The target is a bacterial cupin type-2 domain-containing protein. Its binding site spans strands and adjoining loops, where aromatic and aliphatic side chains lie among charged ones. The starting binder is a helical minibinder of 93 residues.

Target sequence: MEIIKMDQLKGTERWEGITVKKILKNEDTQVMNLVLQPGDKVPEHSVPVNVFFYIVEGKGTLRIGDEKKVVEAKDIIPCTPNTKMSLQADQGEKFVVLNIKTPSL

Starting binder sequence: SEEEKEEKEVLKAYKELMKLLLKKIKEDPENAEAYEGLFNLLFNMDDEEIKAMKGYLKVFKLVLEKIKADPVYAEELKNLKKLMKKIWKKVKQ

Here is the predicted structure of the unmutated complex.
Amino acid sequence: MEIIKMDQLKGTERWEGITVKKILKNEDTQVMNLVLQPGDKVPEHSVPVNVFFYIVEGKGTLRIGDEKKVVEAKDIIPCTPNTKMSLQADQGEKFVVLNIKTPSL
Amino acid sequence: SEEEKEEKEVLKAYKELMKLLLKKIKEDPENAEAYEGLFNLLFNMDDEEIKAMKGYLKVFKLVLEKIKADPVYAEELKNLKKLMKKIWKKVKQ
């Protein structure tokens, strides 16, 4: 049995304030852990597969399509294929989410 | 070590490319489709895929720097993205 401990993974800073950790990737499932420093943003983008987010820690704002909502730890947010999405961490603390894609890209 | 130095150089080039891309998305909305397409590709790569793409990172950067001056480079970026998708599909098989 493999156990993946998010906090022990180093991840890679993709640009200032945004770190991505590969949690798992196989044909059926891709899981990324996104770590945003306070106030940092992942800009609008889309993917041609189903996505959902699980909020691990902190508080932030997700835009899914034309809807914008504040989300917090333990929230689950689905996103259908080809729907635009963006994320922004609140100023007060880091914002830690899982991004789950089915299938993998 | 030489491996660590190469990995640092590739990640540095990737971060420089991502920084430029984010700047272009913000400052040049008329070419948003081209920039967003490249962002979707690069952002969703894992570290091994980034290393495999080291030869293309410089080409993408050069194309990004020229898009506003000549719209032919927005089309070239689309063509490069399509080529990259074909290469990835073959590697995964």
């Amino acid at each position: 049995m493999e156990i993946i401990k998010m906090d022990q993974l180093k991840g890679t800073e993709r640009w200032e304030g945004i770190t991505v950790k590969k949690i798992l990737k196989n044909e059926d499932t891709q899981v990324m852990n996104l770590v945003l420093q306070p106030g940092d943003k992942v800009p609008e983008h889309s993917v041609p597969v189903n996505v959902f987010f699980y909020i691990v820690e902190g508080k932030g704002t997700l835009r899914i399509g034309d809807e914008k909502k504040v989300v917090e730890a333990k929230d689950i947010i689905p996103c259908t294929p080809n729907t635009k999405m963006s994320l922004q961490a609140d100023q007060g603390e880091k914002f830690v989410v899982l991004n789950i894609k089915t299938p993998s890209l | 070590s030489e491996e660590e130095k190469e990995e640092k150089e590739v990640l540095k080039a990737y971060k420089e490319l991502m920084k430029l891309l984010l700047k272009k998305i913000k400052e040049d909305p008329e070419n948003a489709e081209a920039y967003e397409g490249l962002f979707n590709l690069l952002f969703n790569m894992d570290d091994e895929e980034i290393k495999a793409m080291k030869g293309y990172l410089k080409v993408f950067k050069l194309v990004l720097e020229k898009i506003k001056a000549d719209p032919v480079y927005a089309e070239e970026l689309k063509n490069l993205k399509k080529l990259m998708k074909k290469i990835w599909k073959k590697v995964k098989q």

All structures and binding changes described here are computed from modelled interfaces, and none is measured. Each variant is compared with the baseline, the best design up to that point, which is initially the starting binder. Mutations are always in the binder.

## Variant 1: positions 43 and 92

F43->L with K92->L is predicted to weaken binding. In the baseline, F43 on helix 2 packs against target W15, V20, M32, L34 and V42, and its backbone hydrogen bonds to target R14. K92 on helix 5 only grazes target L105. The variant cannot be placed reliably on the target, so its contacts are unknown. A smaller leucine plausibly underfills the hydrophobic site around F43, although the two mutations are not separated. Neither is kept.

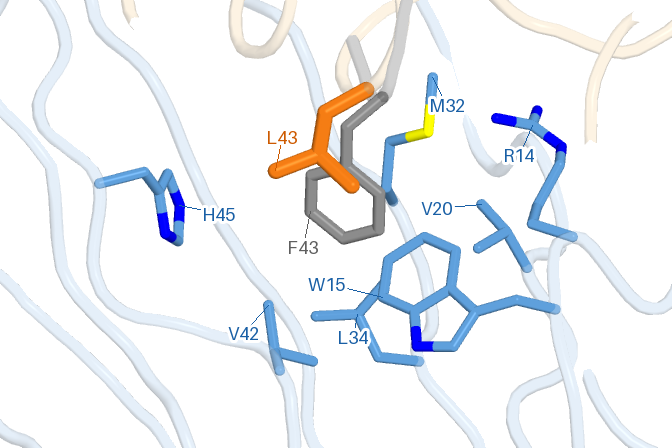
F43->L is shown near target W15, V20 and V42, with the old side chain in gray, the new one in orange and target residues in blue. In every panel, a dashed line is a polar contact in that particular model; the text follows the consensus of the predictions, so the two can differ.

## Variant 2: positions 18 and 81

With M18->K and K81->G, predicted binding is much weaker. M18 on helix 1 normally rests against target W15, while K81 on helix 5 has no persistent target contact. No dependable binding geometry emerges for the variant. Lysine may bring a poorly accommodated charge into a nonpolar contact, and glycine may destabilize its helix. Either could contribute, and the baseline stands.

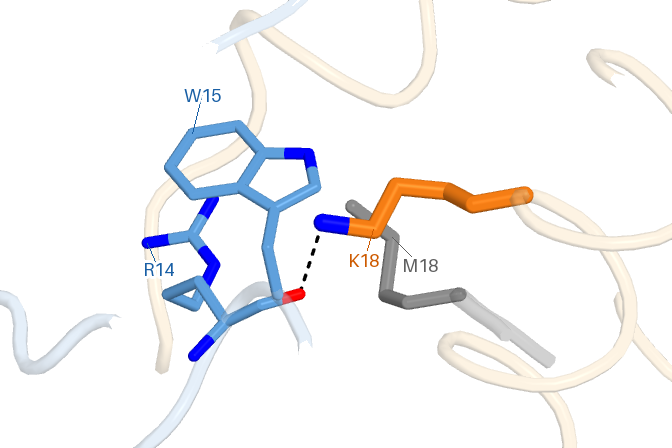
M18->K is shown with target R14 and W15.

## Variant 3: positions 2 and 26

The pair E2->K and K26->E is predicted to strengthen binding. Both positions are on helix 1, and neither makes a steady target contact before or after mutation. Elsewhere, binder F43 loses its packing against target L34. These contacts do not explain the gain, though a better charge match between position 26 and nearby target K41 is one possibility. Both mutations enter the baseline.

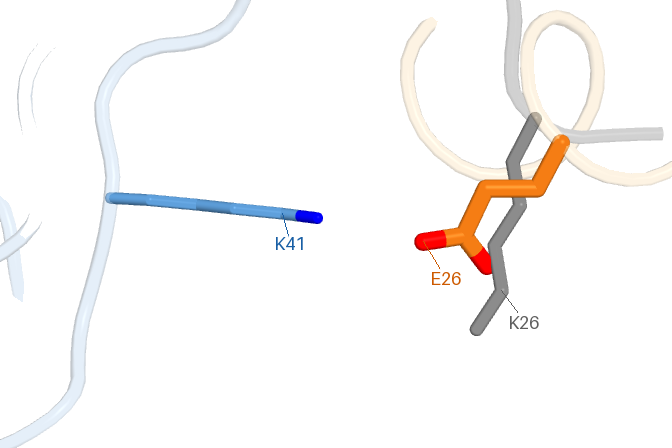
K26->E is shown with target K41.

## Variant 4: positions 22 and 46

Combining L22->M and D46->K is predicted to weaken binding sharply. L22 on helix 1 packs against target W15 and P43. D46, in the loop after helix 2, forms salt bridges with target K22 and K25. The variant's position on the target is uncertain. Placing a positive charge beside two lysines is the more obvious liability, but the longer, more flexible methionine could also matter. Both mutations are discarded.

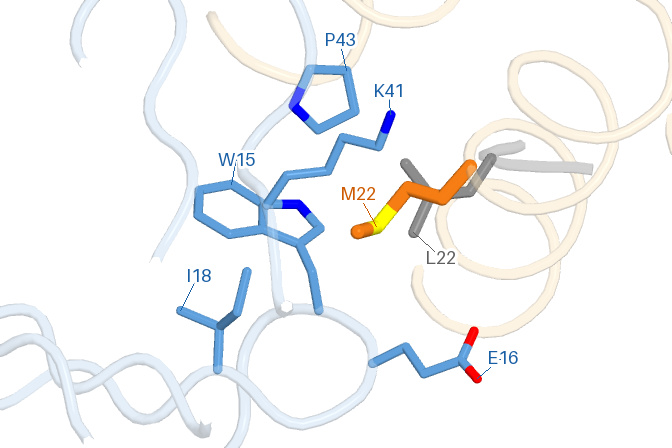
L22->M is shown with target W15, P43 and neighboring residues.

## Variant 5: positions 19 and 44

Predicted binding is far weaker with K19->L and N44->K. In the baseline, K19 on helix 1 lightly touches target E16, and N44 on helix 2 packs against target L105. The variant again lacks a reliable bound arrangement. Leucine removes a positive charge near an acidic residue, while lysine adds length and charge near target K101. Both are conceivable causes, and neither mutation is retained.

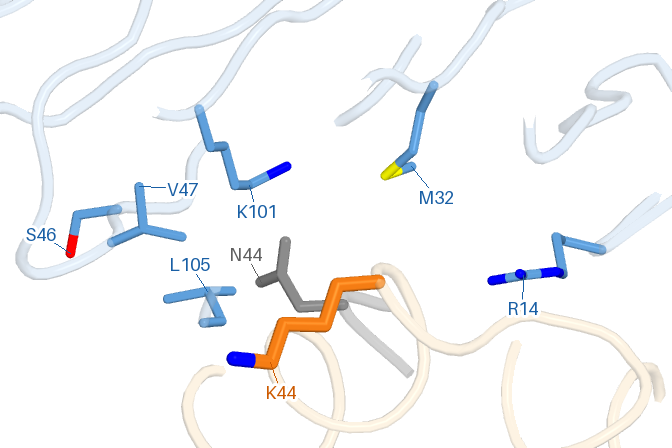
N44->K is shown near target S46, K101 and L105, with the variant laid onto the earlier design's pose.

## Variant 6: position 46

On its own, D46->Y is predicted to weaken binding. Aspartate pairs with target K22 and K25, whereas tyrosine packs against target K25, Q30 and M32 and forms neither salt bridge. Binder L11 also loses contact with target T12, and binder K92 loses a hydrogen bond to the backbone of target L105. The new packing apparently does not make up for these losses, which suggests that this basic patch suits an acidic partner. D46 stays.

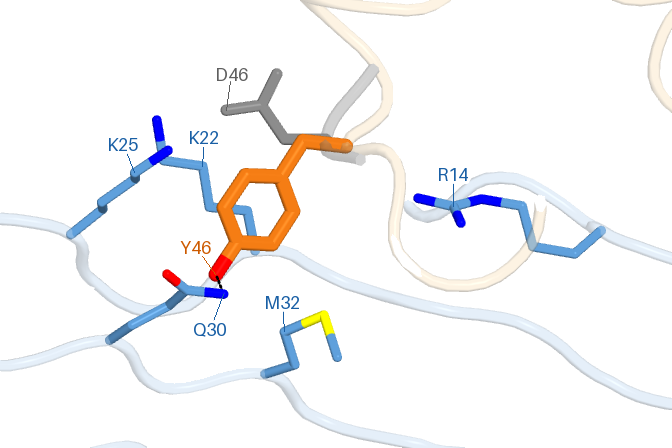
D46->Y is shown with target K22, K25, Q30 and M32.

## Variant 7: position 36

The single mutation E36->K is predicted to strengthen binding. E36 on helix 2 lies close to target E44, putting two negative charges together. The replacement lysine makes only slight contact with E44, so relief of repulsion is a likelier explanation than a firm new salt bridge.

Binder N44 gains a hydrogen bond to the backbone of target S46. The predicted gain comes despite the loss of contacts from binder L11, F39 and D46 to target T12, H45 and K22, respectively. K36 joins K2 and E26 in the baseline.

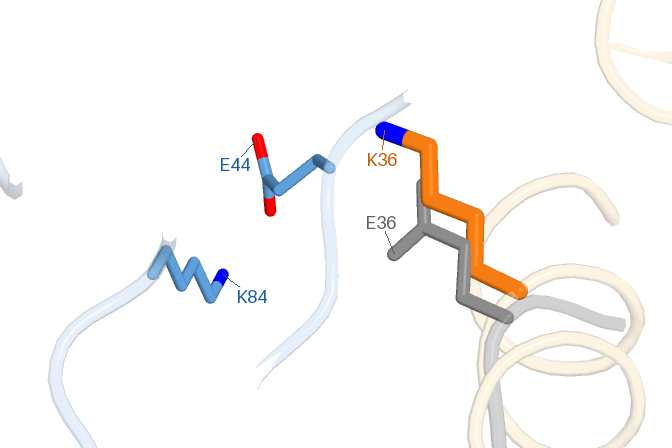
E36->K is shown with target E44 and K84.

## Variant 8: position 43

F43->D alone is predicted to weaken binding severely. The baseline phenylalanine packs against target W15, V20, V42 and H45, and with aspartate no trustworthy complex is obtained. This variant isolates the importance of position 43. A short, charged side chain probably leaves the hydrophobic site unfilled and is costly to remove from water. F43 is retained.

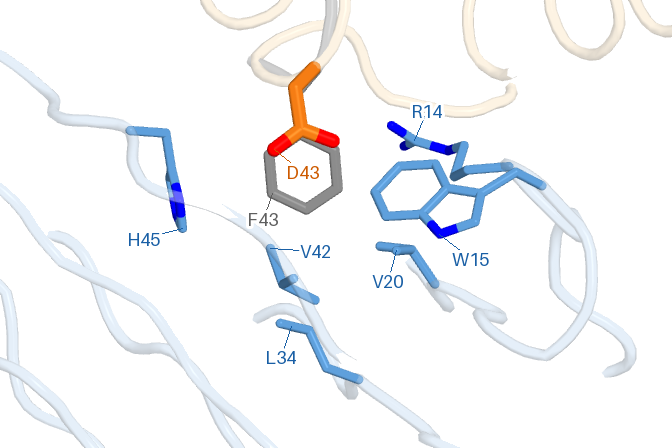
F43->D is shown near target W15, V20, V42 and H45, with the variant laid onto the earlier design's pose.

## Variant 9: positions 33 and 43

For E33->A with F43->Y, predicted binding is weaker. Position 33 on helix 2 has no steady target contact as either residue. Y43 preserves the backbone hydrogen bond to target R14 and the packing against W15, V42 and H45, but no longer contacts V20. The added hydroxyl may fit poorly in these nonpolar surroundings, although an effect of the alanine cannot be excluded. The baseline is unchanged.

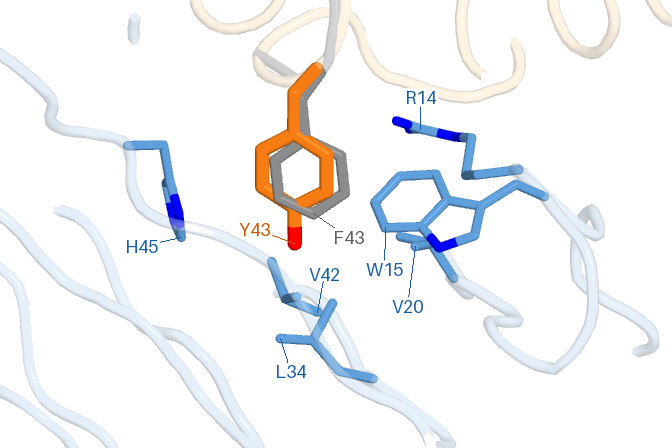
F43->Y is shown with target W15, V20, V42 and H45.

## Variant 10: positions 22 and 48

L22->V together with E48->D is predicted to strengthen binding. Each mutation shortens a side chain while preserving its character and its partners. V22 still packs against target W15 and P43, and D48 on helix 3 keeps the salt bridge with target K22. Binder D46 also regains its own salt bridge to that lysine. The shorter side chains may let the surfaces settle together more closely, but neither can be credited individually. Both are carried forward.

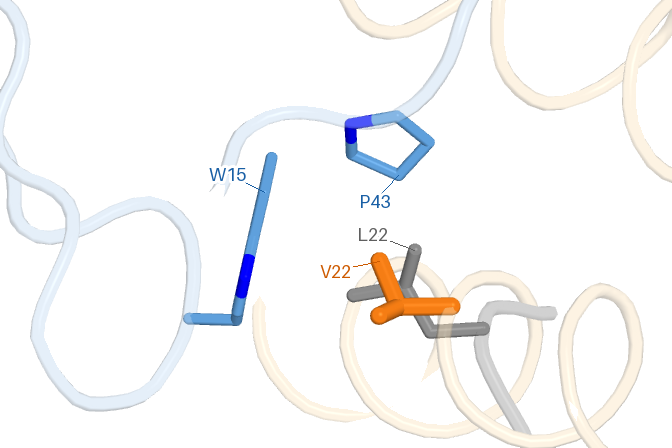
L22->V is shown with target W15 and P43.

## Variant 11: position 26

E26->Y leaves predicted binding about the same. In the current baseline, E26 forms a salt bridge with target K41, and tyrosine replaces this with packing against K41 and P43. Binder I25 gains contact with target P43, and binder D47 gains a hydrogen bond to the backbone of target T12. Packing and charge pairing appear roughly interchangeable here, and E26 remains in place.

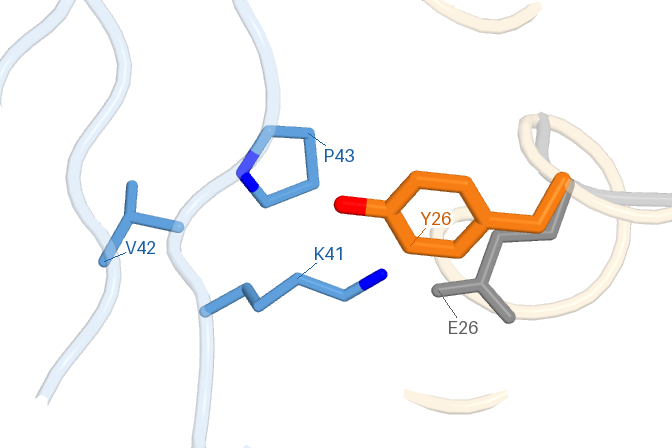
E26->Y is shown with target K41, V42 and P43.

## Variant 12: positions 39 and 43

Predicted binding is much weaker when F39->L accompanies F43->L. Both phenylalanines on helix 2 normally pack against target W15, and neither leucine does. L39 retains only target P43, while L43 retains only H45 and loses the backbone hydrogen bond to R14.

Binder K15 shifts from target E13 and W15 to R14, losing its salt bridge, and binder L11 and D47 gain packing against target T12. These additions do not appear to compensate. The result suggests that hydrophobicity alone is insufficient and that the size or flat shape of the rings matters. Both phenylalanines are kept.

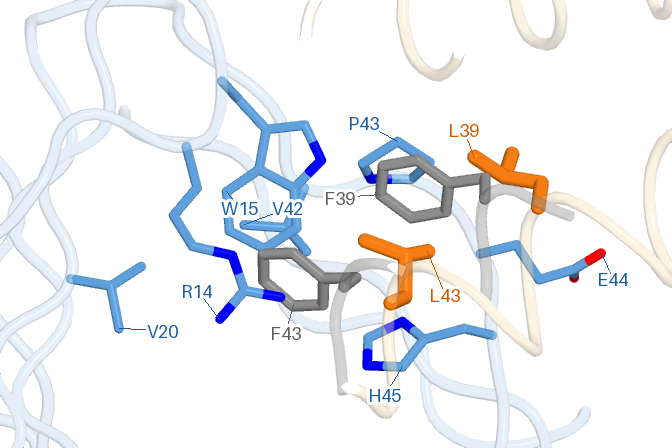
F39->L and F43->L are shown with target W15, V20, V42, P43 and H45.

## Variant 13: positions 33 and 43

With E33->Q and F43->W, predicted binding is essentially unchanged. Glutamine removes a like-charge approach that E33 now makes to target E44. Tryptophan keeps the contacts of F43, adds packing against target R14, I18 and L34, and hydrogen bonds to H45. Elsewhere, binder D47 gains packing against target T12, while binder E26 loses its salt bridge to K41. The site evidently has room for a larger ring, but the extra contacts bring no net predicted benefit in this pairing. Neither mutation is adopted.

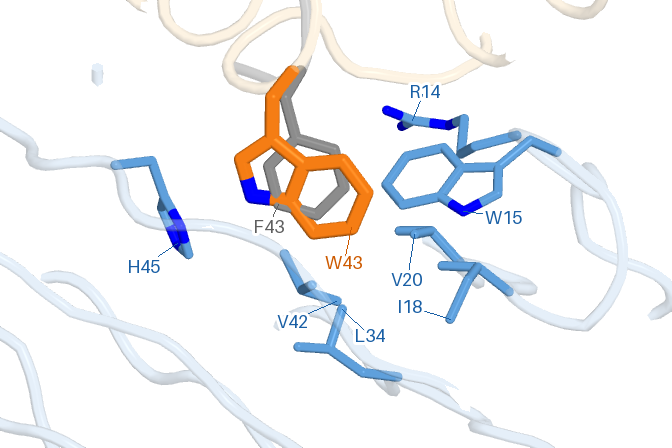
F43->W is shown with target W15, I18, V20, L34, V42 and H45.

## Variant 14: position 15

K15->R has no appreciable effect on predicted binding. The lysine on helix 1 packs against target E13 and W15 and forms a salt bridge with E13. Arginine packs against target E13 and R14 without that bridge. The specific ion pair therefore seems dispensable, at least when a long, positive side chain remains. The baseline keeps K15.

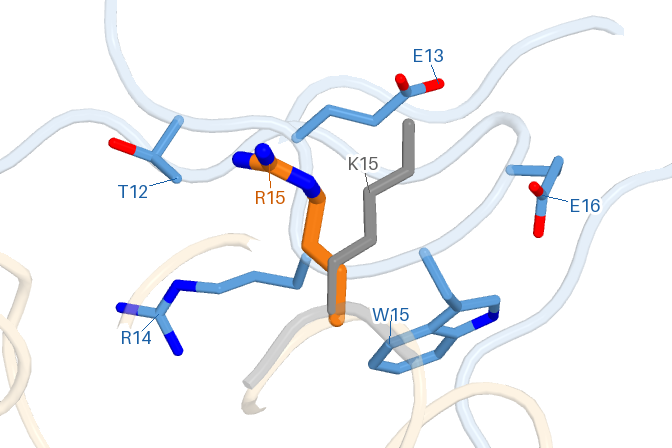
K15->R is shown with target E13, R14 and W15.

## Variant 15: positions 26 and 50

Predicted binding holds roughly steady with E26->D and I50->L. D26 maintains the salt bridge with target K41, and L50 on helix 3 packs against target R14 as isoleucine does. Both mutations conserve chemistry and partners, consistent with some tolerance of side-chain shape at these positions. Neither is carried forward.

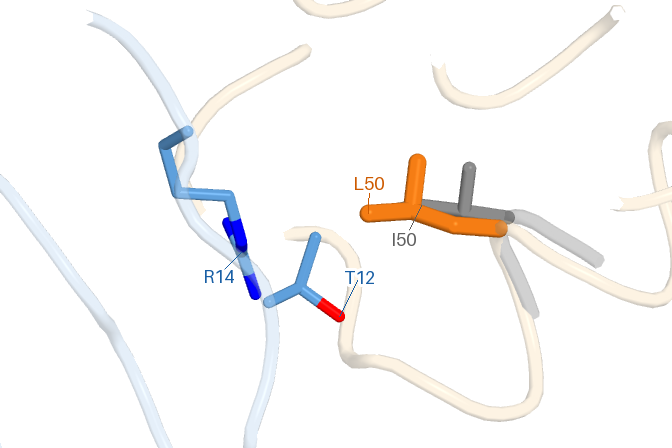
I50->L is shown with target T12 and R14.

## Variant 16: positions 22 and 43

The combination of V22->K and F43->L is predicted to weaken binding greatly. The new lysine still packs against target W15 and P43, but introduces a charge into a nonpolar contact. L43 keeps the backbone hydrogen bond to target R14 and touches W15 and H45, while losing V20 and V42.

Binder K15 loses contact with target W15, and binder K19 loses its packing and salt bridge with target E16, although binder D47 gains packing against T12. Every variant containing L43 has weaker predicted binding, consistent with an underfilled site, but each also carries a second mutation. The baseline is retained.

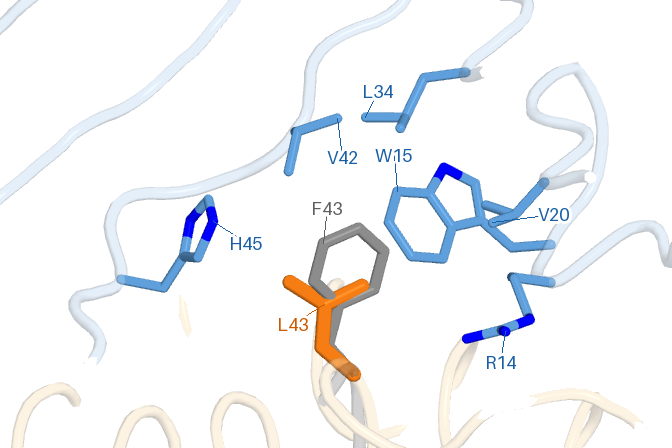
F43->L is shown with target W15, V20, V42 and H45.

## Variant 17: positions 15 and 39

With K15->E and F39->K, predicted binding is far weaker. E15 makes no steady target contact, giving up the lysine's interactions with target E13 and W15. K39 only brushes target P43 and E44, where phenylalanine packs against W15 and P43.

Binder Y14, M18 and K19 also lose packing against target R14, W15 and E16, respectively. New contacts from binder F43, D47 and W88 to target P43, T12 and L105 accompany these losses. Repulsion from target E13 and removal of the aromatic ring could both loosen helix 1 from the site. Neither mutation is kept.

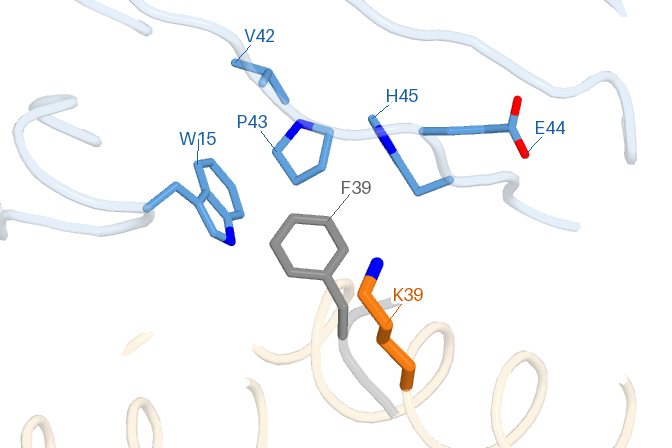
F39->K is shown with target W15, P43 and E44.

## Overall design and target preferences

The best design is variant 10, which carries E2->K, L22->V, K26->E, E36->K and E48->D. Its predicted binding is much stronger than that of the starting binder, and its interface is modelled with confidence. In this complex, binder K36 forms a salt bridge with target E44.

Final binder sequence: SKEEKEEKEVLKAYKELMKLLVKKIEEDPENAEAYKGLFNLLFNMDDDEIKAMKGYLKVFKLVLEKIKADPVYAEELKNLKKLMKKIWKKVKQ

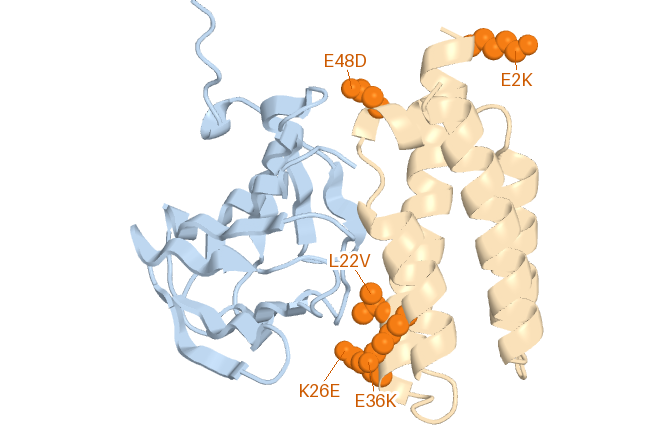
The whole final complex is shown with the target in pale blue, the binder in pale orange and side chains that differ from the start as orange spheres.

The predictions favor a hydrophobic center built around target W15. Binder position 43 is best served by a large aromatic side chain reaching target V20, V42 and H45, with phenylalanine retained and tryptophan apparently tolerated. Binder F39, M18 and a compact nonpolar residue such as V22 complete the packing around target W15 and P43, though the evidence for each comes from paired mutations.

Around this center, the predictions favor complementary charge. Acidic binder residues at 46, 48 and 49 face target K22 and K25, while positive residues at 15, 19 and 36 face target E13, E16 and E44. The clearest individual evidence supports D46 and K36. Binder Y14, D47, I50 and the backbones of F43 and M45 hold target R14. Position 26 accepts an acid or tyrosine beside target K41, and position 15 accepts lysine or arginine.

The predictions argue against charged side chains in the hydrophobic center, smaller replacements for the two phenylalanines, loss of the acid at position 46, and like charges facing each other across the interface. Tyrosine at 43 is also suspect, and additional contacts alone do not ensure stronger predicted binding.